The target is a carrier domain-containing protein from the Rhizobium/Agrobacterium group, possibly just one domain of it: MLDVRSIIRFSLEQSGLGPTRIAEVLAGSQMFGATGILNSLELVHFVARLSEELNIDVFTFMSDLDITSSTAFQSIDDLSRFIESKVNRAA

The starting binder is a nanobody, numbered sequentially along its chain: EVQLVESGGGLVQAGGSLRLSCAASGRTLSIDIVGWFRQAPGKERTFVARIVLRDGSTYYADSVKGRFTISRDNAKNTVYLQMNSLKPEDTAIYYCAAIVLAEDGEYLDYWGQGTQVTVSS

All structures and outcomes are computed rather than measured, with each effect judged by comparing predicted interfaces.

The first trial, R50D+R54F+D55H, is predicted to be harmful relative to the starting design, our initial reference. In that design's CDR2, R50 forms a salt bridge with target E52 and packs against target V58, while R54 rests on target L41. Binder D55 hydrogen-bonds to target H45 and pairs with target R49. The variant cannot be placed reliably, so its contacts are unknown. Turning an attraction to E52 into a likely repulsion is a plausible cause, though the three mutations cannot be separated.

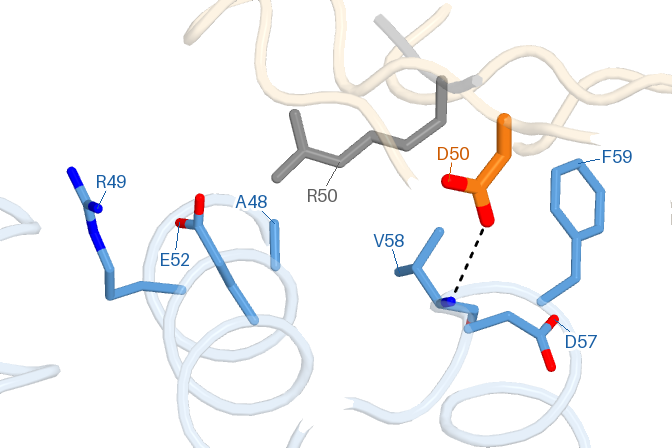
R50D is shown near target R49, E52 and V58, with the old side chain gray, the new one orange and target residues blue. These views use one predicted model apiece and draw its polar contacts as dashes; the description keeps to bonds found in a majority of the models.

With I33S+L101I, computed binding goes down sharply. In the reference, CDR1 residue I33 sits against a hydrophobic patch of target V44, V58 and F59, and L101 in CDR3 packs on target V44 and I67. No trustworthy pose emerges for the variant. A small, polar serine would leave that patch poorly covered, which seems more disruptive than exchanging leucine for its isomer.

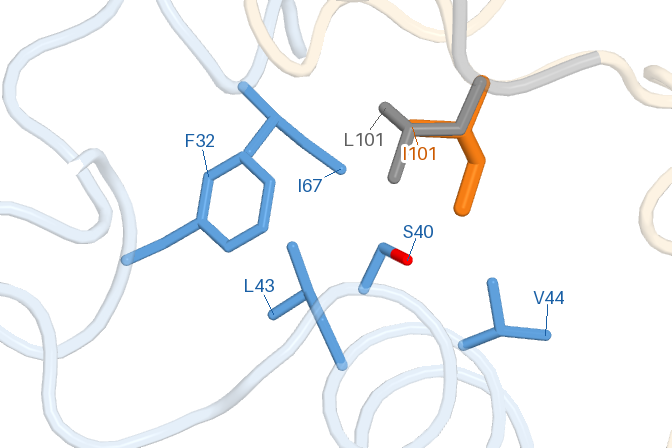
L101I is laid onto the earlier pose, near target F32, L43, V44 and I67.

D55T+Y59R+Y107S is predicted to be very damaging. Threonine gives up the charge that pairs binder D55 with target R49. Binder Y59 loses the ring that lies against target E52 and the hydroxyl that bonds to target N55, and serine at 107 is probably too short to reach target M62 as the tyrosine does. With no dependable model of the complex, any of these losses could be responsible.

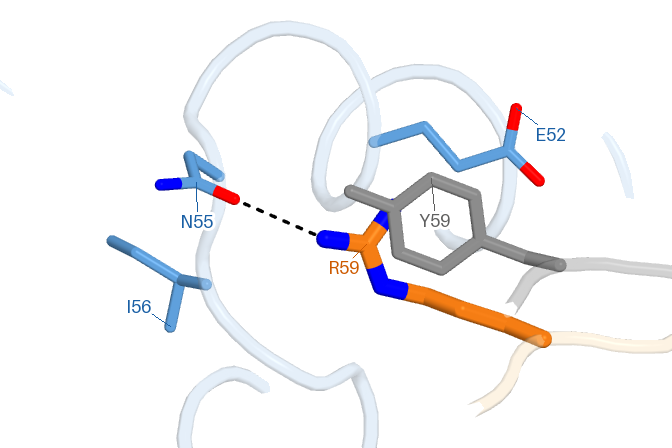
Y59R is shown with target E52, N55 and I56.

Next comes V34T+G35P+D104E, for which computed binding drops steeply. V34 and G35 in CDR1 only graze target F59, and D104 in CDR3 has no consistent partner, so lost contacts explain little. The variant's placement is uncertain. Proline restricts the backbone and removes an amide hydrogen, so it may distort the strand that supports binder I33.

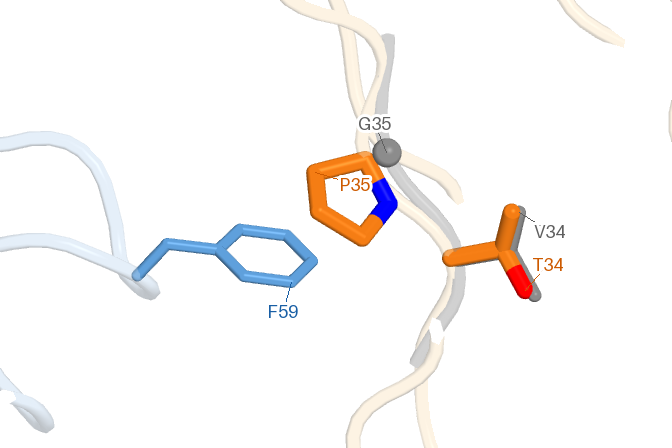
G35P and V34T are overlaid on the earlier pose beside target F59.

A102Y+Y107W, both in CDR3, is predicted to be helpful. Where Y107 packs only on target M62, the tryptophan also reaches L43, V44 and V47 on a neighboring target helix, and binder L101 picks up target S40. Position 102 makes no lasting contact as either alanine or tyrosine. The larger indole covering more hydrophobic surface is the natural explanation, although an indirect effect of Y102 on the loop remains possible. Both mutations enter the reference.

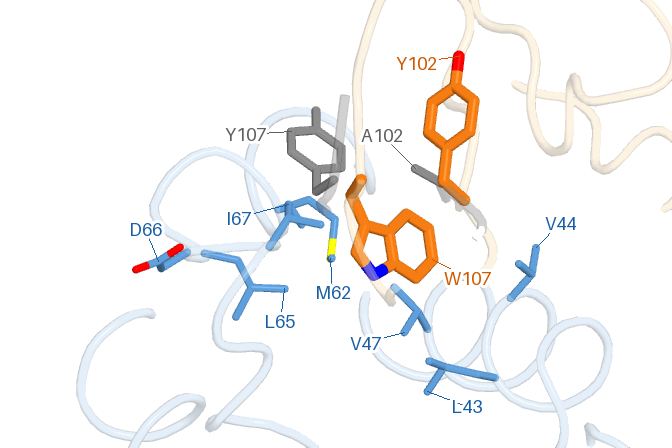
Y107W and A102Y are shown with target L43, V44, V47 and M62.

Against this new reference, V52E+G105E is predicted to be strongly harmful. V52 in CDR2 lightly touches target V44, H45 and A48, and G105 in CDR3 brushes target F32 and S70. The model finds no convincing arrangement for the variant. Both positions lie close to partly nonpolar surface, where a glutamate could crowd its neighbors and shed water without finding a good charge partner.

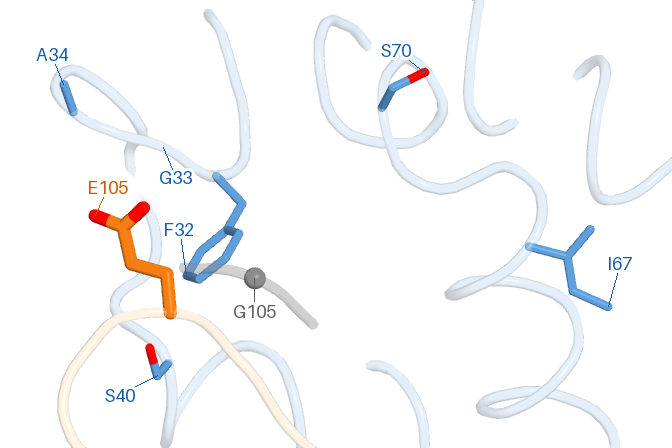
G105E is shown near target F32, G33, A34 and S70.

For I33M+A97Y, computed binding goes down a long way, and the pose is unresolved. Methionine keeps binder position 33 hydrophobic, but it is more flexible than isoleucine and may fit less snugly against target V44, V58 and F59. A97, at the base of CDR3, already packs on target F59 with just a methyl group, so there may be no room for a tyrosine.

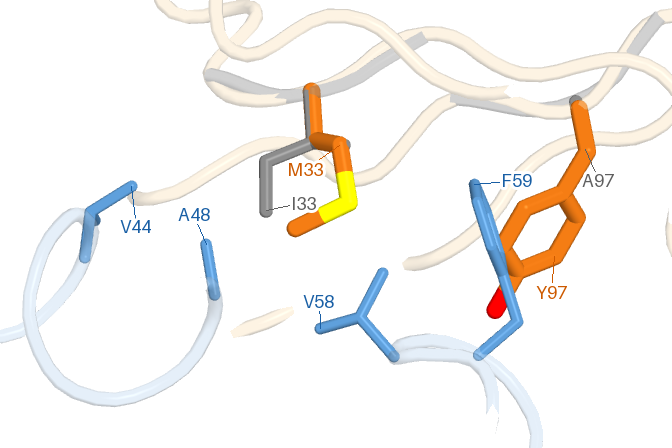
I33M and A97Y are placed on the earlier pose, with target V44, A48, V58 and F59.

The trial of G35L+S57W+E106Y gives a large fall in computed binding. Binder G35 lies just within reach of target F59, S57 in CDR2 hydrogen-bonds to target R49, and E106 in CDR3 has no steady partner. All three side chains grow, and the tryptophan removes the serine's hydroxyl. Crowding is a reasonable guess, but the predicted complex is too uncertain to locate a clash.

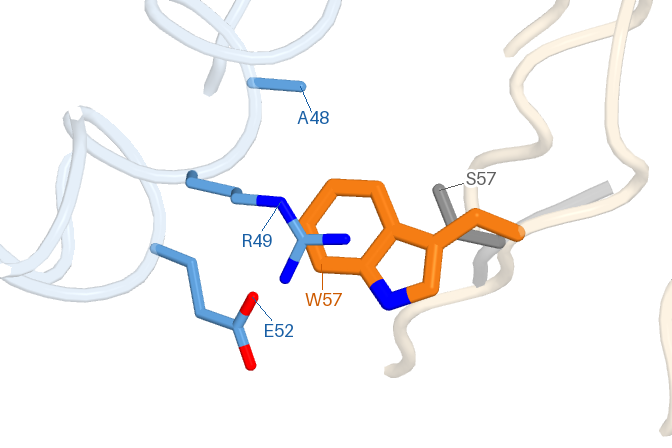
S57W is shown beside target A48, R49 and E52.

G35N+Y59M+E106M is predicted to be severely damaging and yields no credible pose. Methionine cannot reproduce the ring of binder Y59 against target E52 or its hydroxyl bond to target N55, while binder E106 has no stable contact to lose. Binder G35 has now been replaced by proline, leucine and asparagine in losing variants. That suggests little space near target F59, though other mutations accompany it every time.

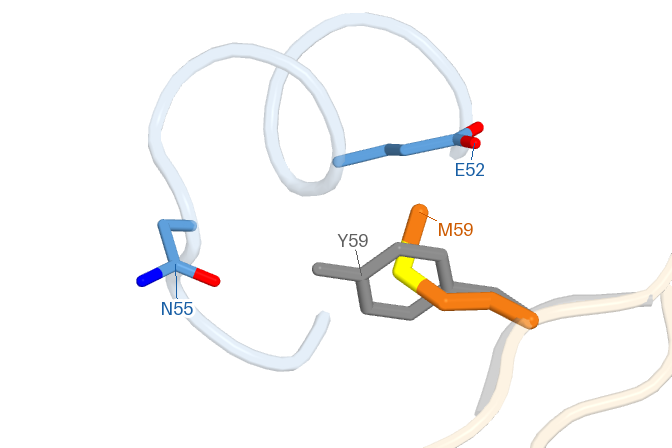
Y59M is superimposed on the earlier pose next to target E52 and N55.

With D32S+E103D+E106S, computed binding goes down. Serine at position 32 in CDR1 packs on target V44 just as the aspartate does. Binder position 103 stays without a regular contact, and the new S106 only skims target T68. These contacts do not explain the decline.

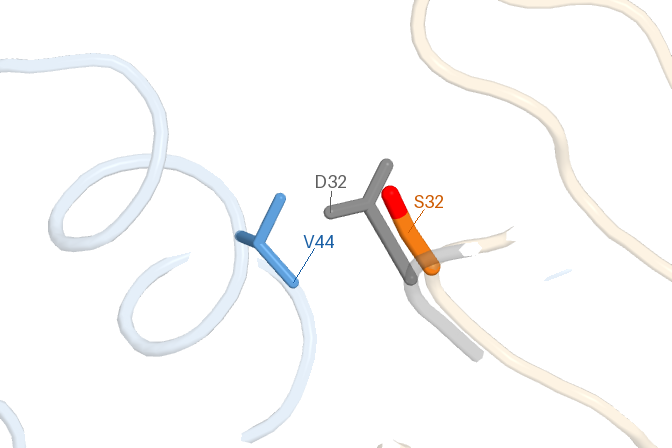
D32S is shown against target V44.

R54S+D55H+E103D is predicted to be advantageous. In CDR2, the serine retains only a light touch on target L41, and the histidine still packs on target H45 but gives up the salt bridge to target R49. In CDR3, D103 just reaches target F32. The contacts offer no clear reason for a gain, although a histidine ring may sit well against H45. D55H and E103D each appeared in an earlier losing combination, which shows how little a group's result says about its members. All three mutations are carried into the reference.

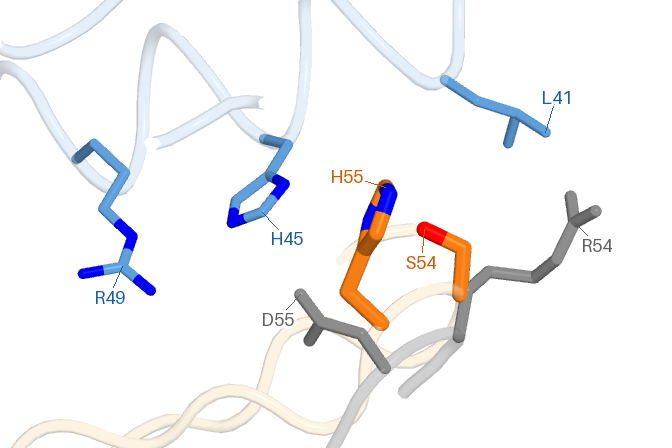
D55H and R54S are shown with target L41, H45 and R49.

V52S+S54P+Y59I, all in CDR2, sends computed binding far down. In the reference, V52 grazes target V44 and A48, S54 grazes target L41, and Y59 packs on target E52. The variant has no reliable placement. Like glutamate before it, serine puts a polar group at binder position 52, and isoleucine is another nonaromatic substitute for the tyrosine. Proline may also bend the loop unfavorably.

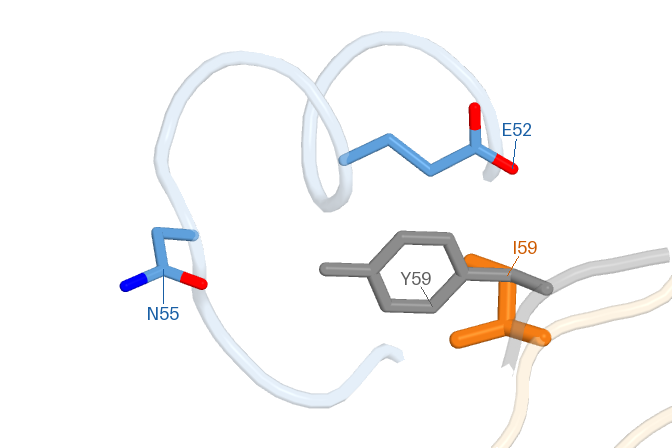
Y59I is shown near target E52 and N55.

For G35R+S57G+W107A, the prediction is again very harmful, with no well-defined complex. Binder W107 now spans target L43, V44, V47, M62, S69 and F73, and alanine could cover little of that surface. This is the most obvious loss, but arginine also adds bulk and charge at binder position 35, beside target F59. Binder S57 has only a glancing contact with target H45 to give up.

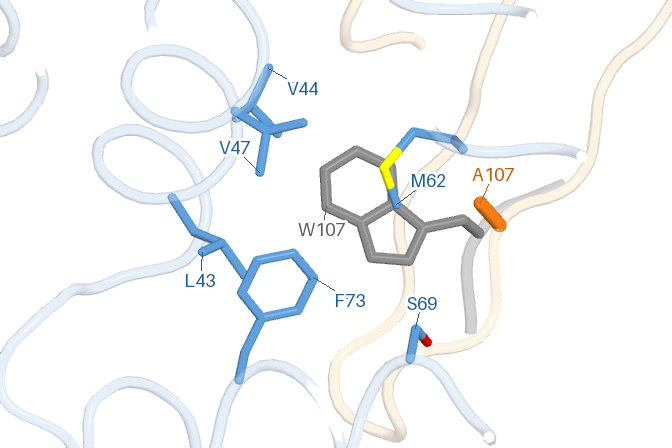
W107A is laid onto the earlier pose among target L43, V44, V47, M62 and F73.

Computed binding goes down heavily with S57I+L101I+G105E. In the reference, binder S57 brushes target H45, L101 packs on target F32, S40, L43 and V44, and G105 lies close to target F32, S69 and S70. The variant's own contacts cannot be trusted. G105E has now appeared in two large losses, consistent with a spot too tight for glutamate, though neither trial isolates it.

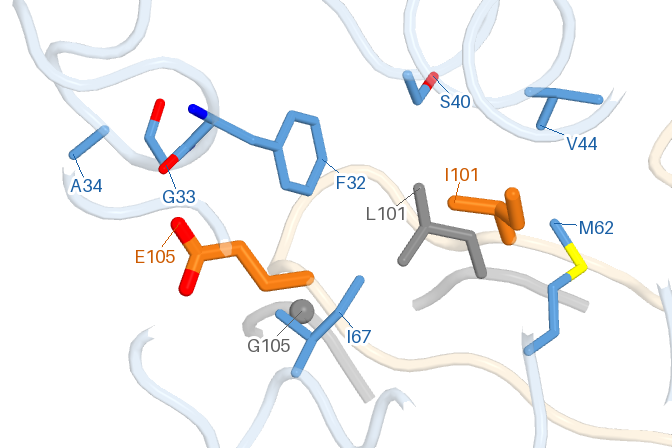
L101I and G105E are shown with target F32, S40, V44 and I67.

I99L+L101I+D109T, all in CDR3, is predicted to be helpful. Leucine at 99 keeps target F59 and trades target V58 for M62. Isoleucine at 101 holds target F32, L43 and V44 while releasing S40, so its earlier losses may have come from the accompanying mutations. T109 packs on target F59, where the aspartate had no steady contact, and threonine's uncharged, methyl-bearing side chain plausibly suits that ring better.

The rest of the interface adjusts too. Binder I31 gains target L41, D103 hydrogen-bonds to target S40, and W107 reaches target L65. Meanwhile, binder D32, F37 and R50 lose their packing on target V44, D57 and V58, respectively. The benefit belongs to the set, and all three mutations join the reference.

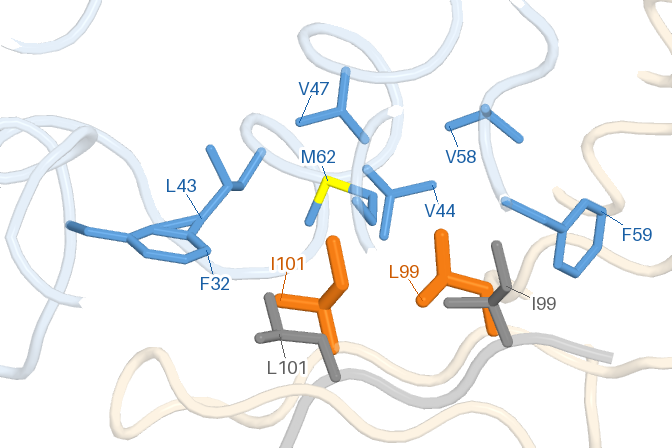
L101I and I99L are shown with target F32, L43, V44, F59 and M62.

D32N+L53I is predicted to be tolerated, with computed binding essentially unchanged. Binder N32 packs on target V44, which D32 no longer does in the reference, while position 53 in CDR2 makes no consistent contact either way. Binder F37 regains target D57, but I31 loses target L41 and L99 loses target M62. These exchanges may simply cancel, and the reference stays as it is.

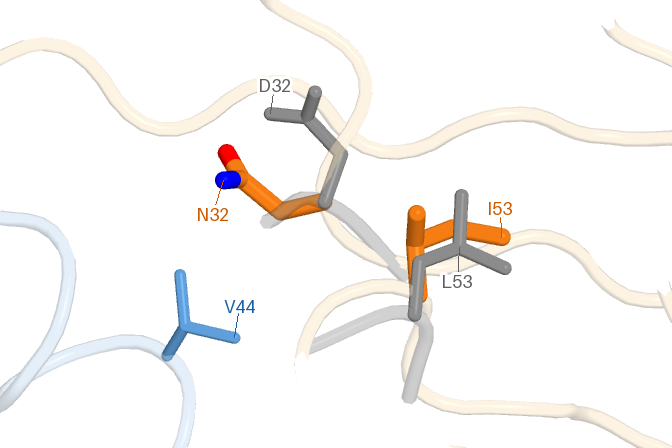
D32N and L53I are shown with target V44.

The best design carries R54S+D55H+I99L+L101I+A102Y+E103D+Y107W+D109T. It is predicted to bind far better than the start, with moderate confidence in the modelled interface. Its sequence is: EVQLVESGGGLVQAGGSLRLSCAASGRTLSIDIVGWFRQAPGKERTFVARIVLSHGSTYYADSVKGRFTISRDNAKNTVYLQMNSLKPEDTAIYYCAALVIYDDGEWLTYWGQGTQVTVSS

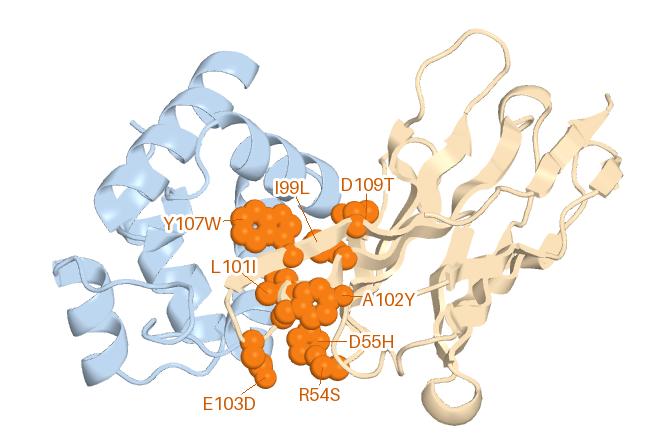
The final complex is shown with the target pale blue, the binder pale orange and the side chains that differ from the start as orange spheres.

For this target, the predictions favor close hydrophobic coverage of the helical surface around V44, V58, F59 and M62. On the binder, that means isoleucine at 33, branched aliphatic residues at 99 and 101, and tryptophan at 107, which in the final model lies against target F32, M62, L65, D66 and F73. Target F59 is further enclosed by the binder's small A97, uncharged T109 and framework F37.

Around that core, the models favor keeping binder R50 for its salt bridge to target E52 and its hydrogen bond to the backbone of target A48. Binder Y59 supplies a ring against target E52 and a hydroxyl for target N55. Short polar side chains at binder positions 54 and 103 hydrogen-bond to target H45 and S40, respectively, and binder H55 packs on H45, with no apparent need for a salt bridge to target R49.

The predictions argue against shrinking binder position 107, reversing the charge at 50, replacing I33 or Y59, making V52 polar, or adding bulk at G35, A97 and G105. Each of these was tried only alongside other mutations, so they are cautions rather than established single-residue effects.